Designing a minibinder against a response regulator receiver protein

This site posed a problem of mixed chemistry: leucines, which are best shielded from water, lay among charged side chains, which are costly to bury without a partner. A binder had to accommodate both. The target was a response regulator receiver protein from Terriglobia, possibly a single domain of it, and the binder was a helical chain of 72 residues.

Target sequence: MLEKSDAGKTLILLVEDNPADVGLFRLALKDAELDCDLTVLEDGAAALSLIRHSDTGAGARIPDLAVLDLNLPKNGGLEVLEAIRANSAFANMRVAILSSSSSPRERARIEEFGVDRFITKPLDLDGFLGIGSVLKDLLREGSGQSASAL

Starting binder: QRRERRIYRMLFKKMLRRFYKAMPKGSGPERREIRSAFRNFLRNFLKFSDEEDLEELLEVIKEVRAEAKAAQ

Predicted complex (target, then binder):
Amino acid sequence: MLEKSDAGKTLILLVEDNPADVGLFRLALKDAELDCDLTVLEDGAAALSLIRHSDTGAGARIPDLAVLDLNLPKNGGLEVLEAIRANSAFANMRVAILSSSSSPRERARIEEFGVDRFITKPLDLDGFLGIGSVLKDLLREGSGQSASAL
Amino acid sequence: QRRERRIYRMLFKKMLRRFYKAMPKGSGPERREIRSAFRNFLRNFLKFSDEEDLEELLEVIKEVRAEAKAAQ
């Protein structure tokens, strides 16, 4: 019987063009003690390229969680979300939206595609750092479902 | 590079203290101005941060939070 390794490290994809928000996001992960590898893409085109040309070869990992800013240069975050949902290779990847604001129309479109969490970017430092705990809880919810005693 | 990072950490601590001191007292326009100035500072500061810098910055943030809480 093969034992499962307990050394699996969470891989998070962040799609965010604002360097300050990337830095704040990194701080939030450390504040929550969320042990992960982080890949950062700075625009929607880079994200779409990764999703559409995910010929990652043998051994490449699909992220456990993608965090998407809606307001990205080149291609918007909703376009990235659509591409994720259209690619069955990413069907089990969790998706969170992290956005400065959302209209009711934008929120309705996001709910149509289905996301695991919608987070409005807090305006204050303490609020932003709290995002790390939200993401940690989200990742724990997913992993708890796969633990079958039988 | 190391010297620049030390100077930036000192500036970050000073700006963070000013931010926490000003936020409870500020009103609408002043709070927006303070947030904008702090966000601009963070944009420039965090461009150069690596993982070690982030851990040190987090320690400073926790220290300043504790100072601000104790002052109330």

All structures and effects on binding described here came from prediction, so they are plausible estimates and not measurements.

On the target, one helical stretch ran from Pro19 to Asp31, presenting Leu24 and Leu27 among Asp21, Arg26 and Lys30. A second stretch led from a loop, Pro122 to Asp124, into a helix bearing Leu125, Asp126, Phe128 and Leu129. The binder faced these mainly with its second and third helices. Each trial mutated the best design so far, called the working design, and was compared with it.

1. Glu51 to Ile together with Leu54 to Val, both in the binder's third helix, was expected to reduce affinity. Glu51 had formed salt bridges with target Arg26 and Lys30, while Leu54 rested against those residues and Leu27. Isoleucine cannot pair with a charge, and valine has a shorter reach. The mutant could not be placed reliably on the target, however, so its contacts were unknown and neither mutation could be singled out.

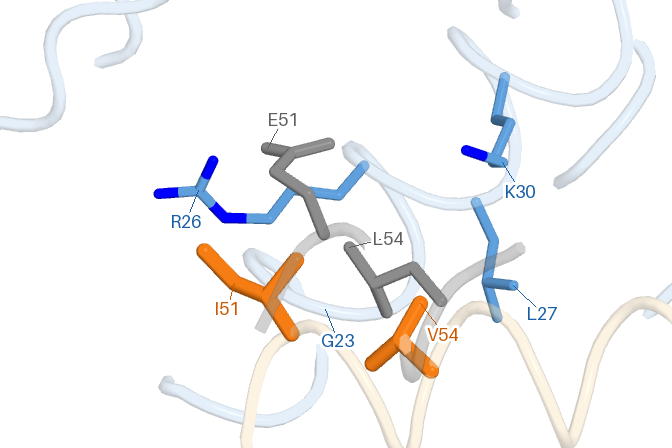
Glu51 to Ile and Leu54 to Val near target Arg26, Leu27 and Lys30, with old side chains in gray, new ones in orange and target residues in blue. In every panel, a dashed line is a polar contact in that particular model; only those that persist from model to model count as bonds in the text.

2. The calculation disfavored Leu16 to Ile combined with Leu54 to Glu. Leu16, in the first helix, had only grazed target Leu125. A glutamate at binder position 54 might have paired with target Arg26 or Lys30, but it would also have brought a charge against Leu27. That was a possible cost, though no dependable binding geometry emerged to confirm it.

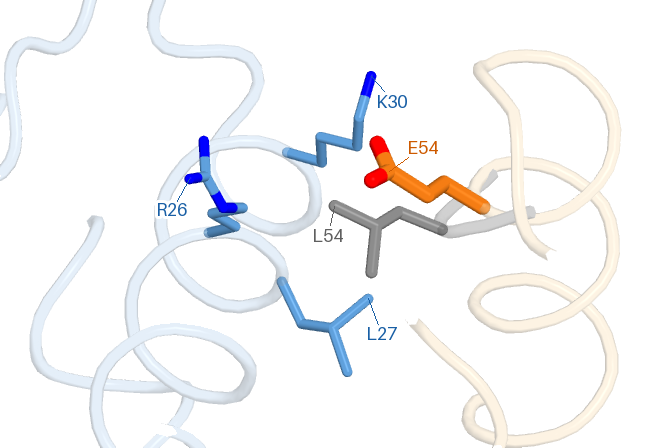
Leu54 to Glu beside target Arg26, Leu27 and Lys30.

3. Leu42 to Glu, alone in the second helix, was expected to hurt. The leucine had lain against target Leu24, and the mutant had no convincing position on the target. A carboxylate facing a leucine gives up water and receives no hydrogen bonds in return, which probably explained the loss.

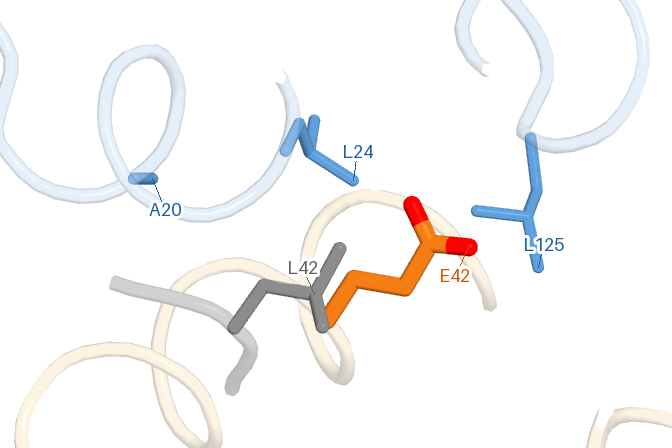
Leu42 to Glu near target Ala20, Leu24 and Leu125.

4. Tyr20 to Ala, Leu58 to Tyr and Arg65 to Val were jointly disfavored by the calculation. Tyr20 had hydrogen-bonded to target Asp126, Arg65 had formed salt bridges with Asp31 and Asp126, and Leu58 had leaned on Lys30 and Asp31. Alanine and valine could supply neither polar interaction, but with the mutant's placement uncertain, the blame could not be divided. The starting binder remained the working design.

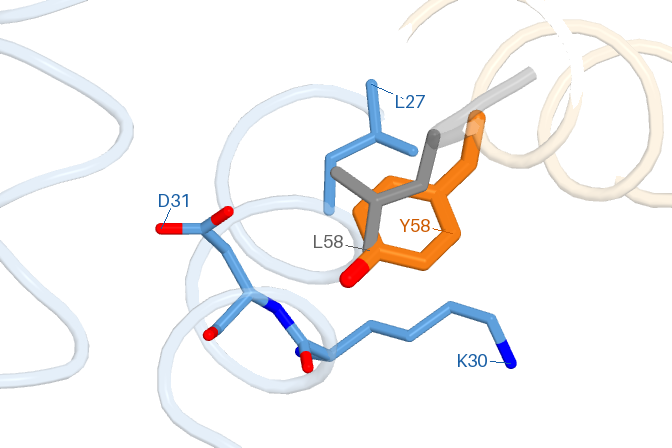
Leu58 to Tyr near target Leu27, Lys30 and Asp31.

5. Leu58 to Trp with Val60 to Ile, both in the third helix, was expected to enhance affinity. Tryptophan retained the leucine's contacts with target Lys30 and Asp31 and also reached Leu27 and Leu129, so its broad ring spanned both stretches of the site. Neither residue at binder position 60 touched the target consistently. Tryptophan was thus the likelier contributor, though it was not tested alone. Both mutations were kept.

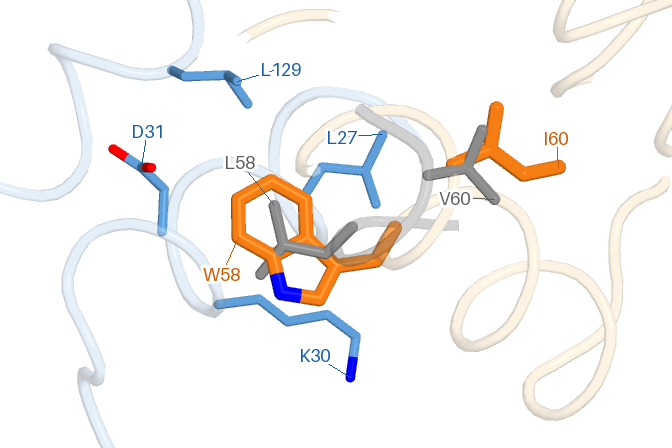
Leu58 to Trp and Val60 to Ile, shown with target Leu27, Lys30, Asp31 and Leu129.

6. The calculation favored the single mutation Arg39 to Phe, in the second helix. Arginine had merely brushed target Asp21 and Leu123. Phenylalanine settled against Leu24, Leu123, Asp124, Leu125 and Phe128, and binder Arg43 gained a salt bridge to target Asp21. The ring apparently filled a largely nonpolar patch that the charged side chain had left uncovered. Phe39 joined the working design.

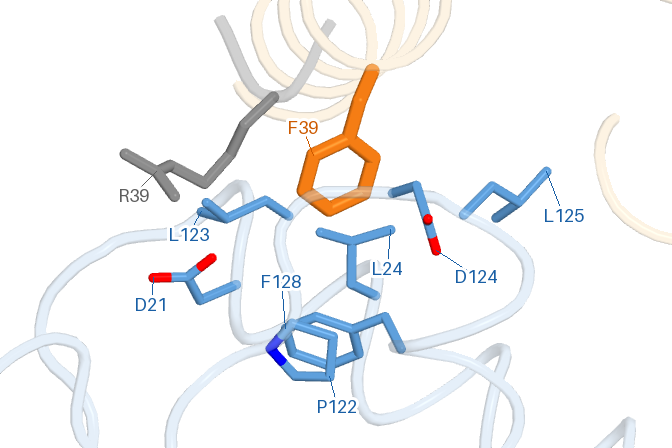
Arg39 to Phe among target Asp21, Leu24, Leu123, Leu125 and Phe128.

7. Ser36 to Leu and Lys47 to Tyr, also in the second helix, were together expected to help. Leu36, like the serine, had only marginal contact with target Leu123. Lys47 had skimmed target Pro19 and Ala20, whereas Tyr47 lay against Pro19. Aromatic rings often stack well on proline, a plausible source of the gain, although leucine's greater helix propensity could also have contributed. Both were carried forward.

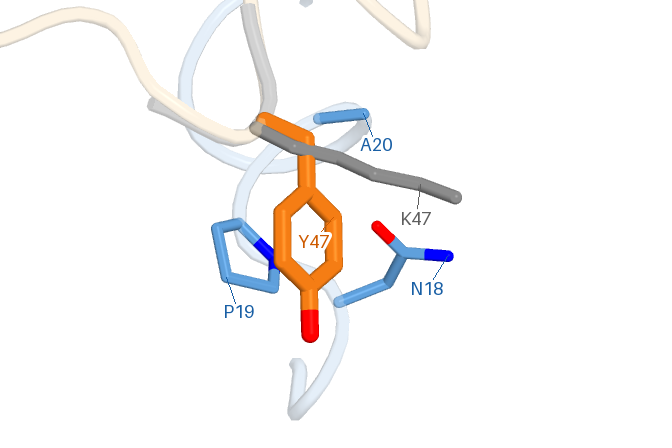
Lys47 to Tyr beside target Asn18, Pro19 and Ala20.

8. Met10 to Ala, Arg43 to Lys and Glu51 to Leu left predicted affinity about unchanged. Binder position 10 stayed out of contact. Lys43 reproduced the arginine's salt bridge to target Asp21 and its contacts with Ala20 and Leu24. Glu51 no longer held its initial salt bridges in this working design, so replacing it apparently cost little. Leu51 met target Arg26 and binder Arg65 met Leu129, without net benefit, and the mutations were not kept.

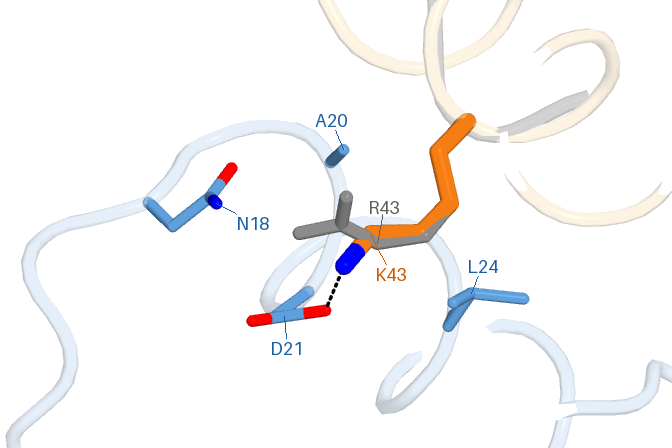
Arg43 to Lys near target Ala20, Asp21 and Leu24.

9. Phe39 to Asn, Arg43 to Lys and Tyr47 to Ala were expected to reduce affinity as a set. Small, polar Asn39 kept only a faint touch on target Leu123, and Ala47 hardly reached Pro19 and Ala20. Lys43 still met target Ala20 but lacked the Asp21 salt bridge and the Leu24 contact. Since lysine had kept both in trial 8, the loss of the rings was the likelier cause. New contacts from binder Leu42 to target Leu24 and from Arg65 to Leu129 did not compensate.

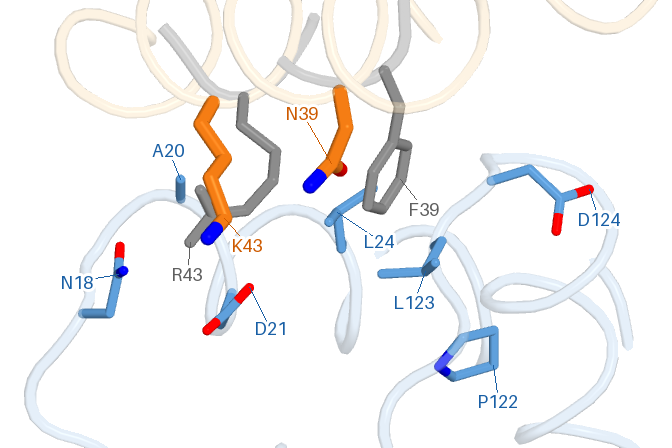
Phe39 to Asn and Arg43 to Lys near target Ala20, Asp21, Leu24 and Leu123.

10. Met23 to Gln with Trp58 to Tyr was disfavored by the calculation. Neither side chain at binder position 23 engaged the target steadily. Tyr58 preserved the contacts with target Leu27, Lys30 and Asp31 and even added a hydrogen bond to Asp31, so the contacts did not explain the result. The smaller ring may have covered less surface, or losing methionine may have unsettled the binder's first helix.

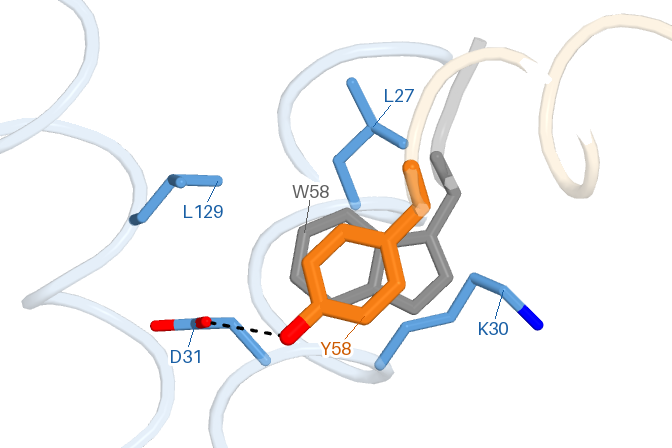
Trp58 to Tyr beside target Leu27, Lys30, Asp31 and Leu129.

11. The combination of Tyr20 to Arg, Arg43 to His and Leu57 to Ile was expected to hurt. Despite its complementary charge, Arg20 found no lasting contact to replace the tyrosine's hydrogen bond with target Asp126. His43, shorter than arginine and usually neutral, traded the salt bridge to target Asp21 for a hydrogen bond and lost Leu24, while keeping Ala20. Binder position 57 remained at the fringe of target Leu27. The changes at either 20 or 43 could have been responsible.

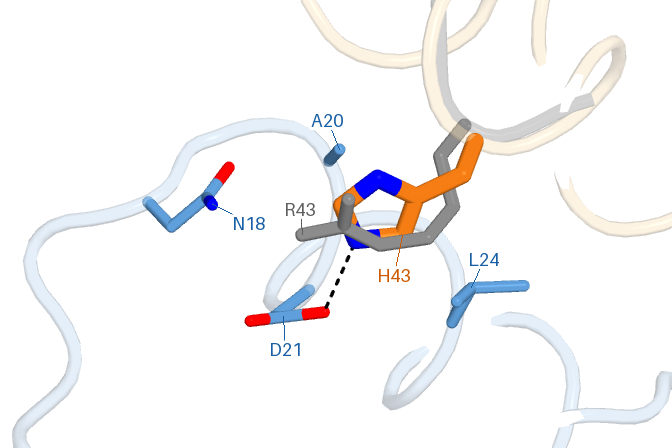
Arg43 to His near target Ala20, Asp21 and Leu24.

12. Arg43 to Lys on its own was neither favored nor disfavored. Both side chains lay along target Ala20 and Leu24 and formed a salt bridge with Asp21. This suggested that the position called for a long aliphatic stem ending in a positive charge, which either residue could supply. The working design retained arginine.

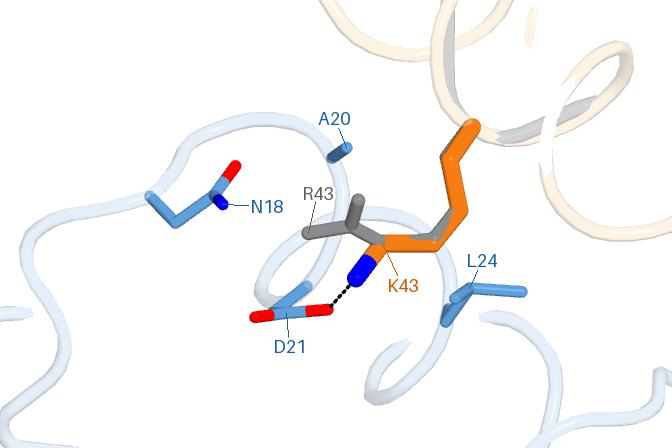
Arg43 to Lys, shown with target Asn18, Ala20, Asp21 and Leu24.

13. Arg43 to Lys paired with Leu54 to Val was expected to make little difference. Lysine again preserved the arginine's contacts. Valine held on to target Leu27 but lost Gly23 and Arg26, while binder Arg35, Glu51 and Ile61 picked up target Asp124, Arg26 and Leu27, respectively. A smaller nonpolar residue was thus tolerated here, perhaps because neighbors compensated. Trial 1 had differed in both its background and its accompanying mutation. Neither change was adopted.

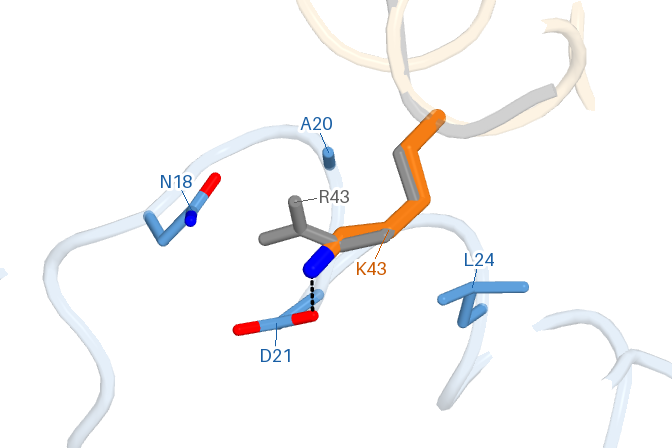
Arg43 to Lys with target Ala20, Asp21 and Leu24 nearby.

14. The calculation favored Arg9 to Leu, Phe38 to Leu and Asn44 to Ala in combination. None of these positions, in the first and second helices, contacted the target steadily before or after. The only addition was binder Arg35 against target Asp124, which had also appeared in trial 13 without a net gain. An indirect effect on the binder's fold was possible, since alanine suits helices better than asparagine, but the contacts left the cause open. All three entered the working design.

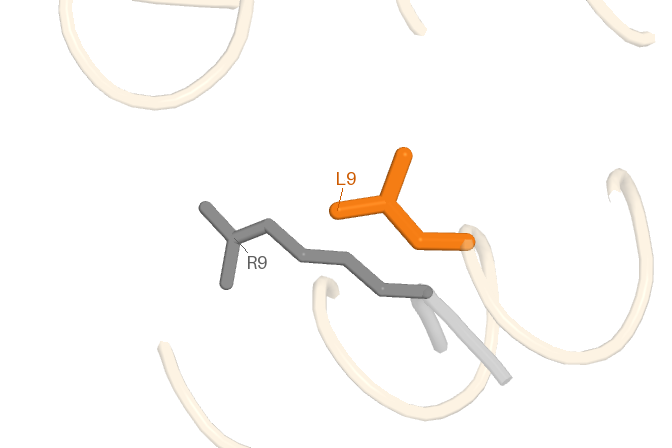
Arg9 to Leu, with no target residue close enough to be drawn.

15. Phe39 to Tyr with Leu46 to Lys was expected to reduce affinity sharply. The binder shifted on the target. Tyr39 left the patch around target Leu24 and Phe128 for Asn18 and Ala20, hydrogen-bonding to Asn18. Lys46 lost the leucine's hold on target Ala20, Gly23 and Leu24. Binder Leu42 lost target Leu125, and Arg43 lost Ala20 and Asp21. New contacts, including a salt bridge from binder Glu51 to target Lys30, did not make up for this. Either the hydroxyl or the new charge may have been too polar for its surroundings.

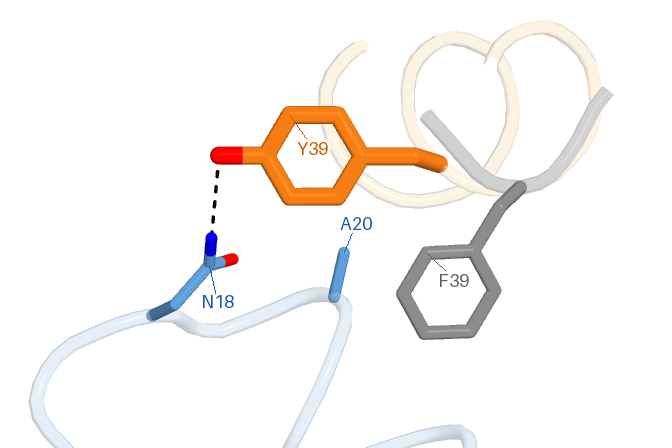
Phe39 to Tyr near target Asn18 and Ala20, with the old binder laid onto the new pose.

16. Phe39 to Arg, Leu54 to Asn and Glu55 to His were strongly disfavored as a group. Arg39 retained only target Leu123 from the phenylalanine's patch, and binder Arg43 slipped off Leu24. Asn54 scarcely met target Leu27, and His55 lost the glutamate's salt bridge to Lys30. Undoing the mutation of trial 6 probably accounted for part of the drop, but the other losses could have added to it.

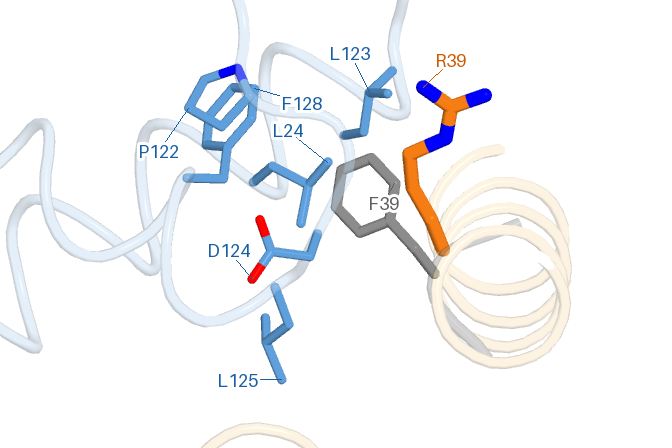
Phe39 to Arg among target Leu24, Leu123, Leu125 and Phe128.

17. Tyr20 to Arg together with Leu46 to Tyr was expected to hurt badly. Tyr20 had hydrogen-bonded to target Asp126, and Leu46 had fitted against Ala20, Gly23 and Leu24. The mutant could not be positioned with any certainty. Alanine and glycine let a partner helix approach closely, so a bulky ring may have lacked room, although Arg20 had also featured in the disfavored trial 11.

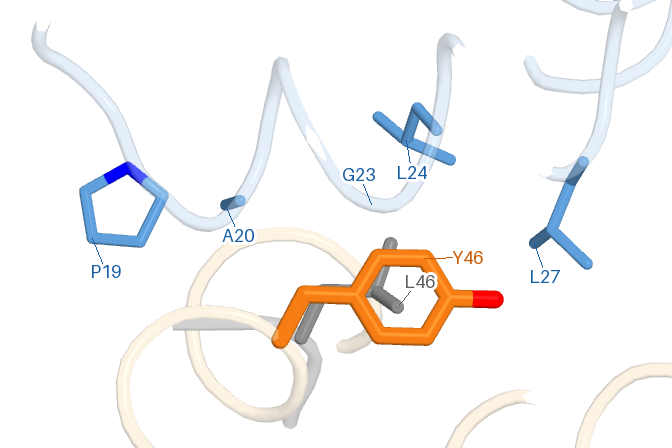
Leu46 to Tyr near target Ala20, Gly23, Leu24 and Leu27.

The best design overall came from trial 14. It carried Leu9, Leu36, Leu38, Phe39, Ala44, Tyr47, Trp58 and Ile60, had a confidently modelled interface, and was expected to bind far better than the starting binder.

Final binder: QRRERRIYLMLFKKMLRRFYKAMPKGSGPERREIRLALFNFLRAFLYFSDEEDLEELWEIIKEVRAEAKAAQ

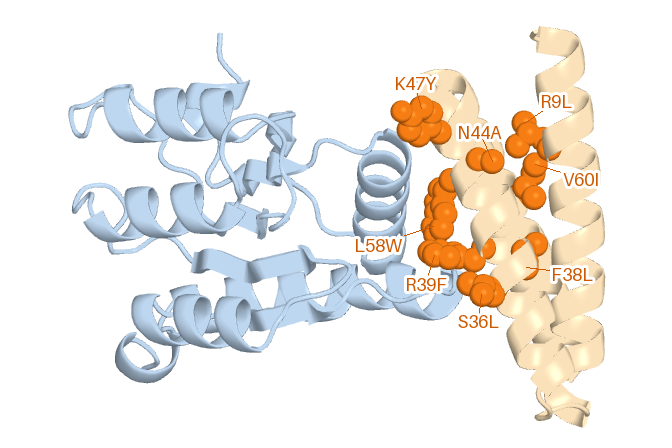
The final complex, with the target in pale blue, the binder in pale orange and side chains that differ from the start as orange spheres.

For this target, the predictions favored a nonpolar center bordered by matched polar groups. The clearest preference was for phenylalanine at binder position 39, against target Leu24 and the stretch from Pro122 to Phe128. Tryptophan at 58, spanning target Leu27 and Leu129, and tyrosine at 47, on target Pro19, were also favored, though only alongside other mutations. Leucines at 42, 46 and 54 and isoleucine at 61 completed the nonpolar face, with valine tolerated at 54 in one setting.

At the border, the favored designs had arginine at binder position 43 for target Asp21, where lysine served about equally. They also kept Tyr20 for target Asp126, Glu55 for Lys30, and Arg65 for Asp31 and Asp126, although none of these was tested alone.

The calculations argued most directly against arginine at binder position 39 and glutamate at 42. With less certainty, because the mutations came in groups, they also advised against other polar side chains at 39 or 54, lysine or tyrosine at 46, tyrosine at 58, histidine at 43, and giving up Tyr20.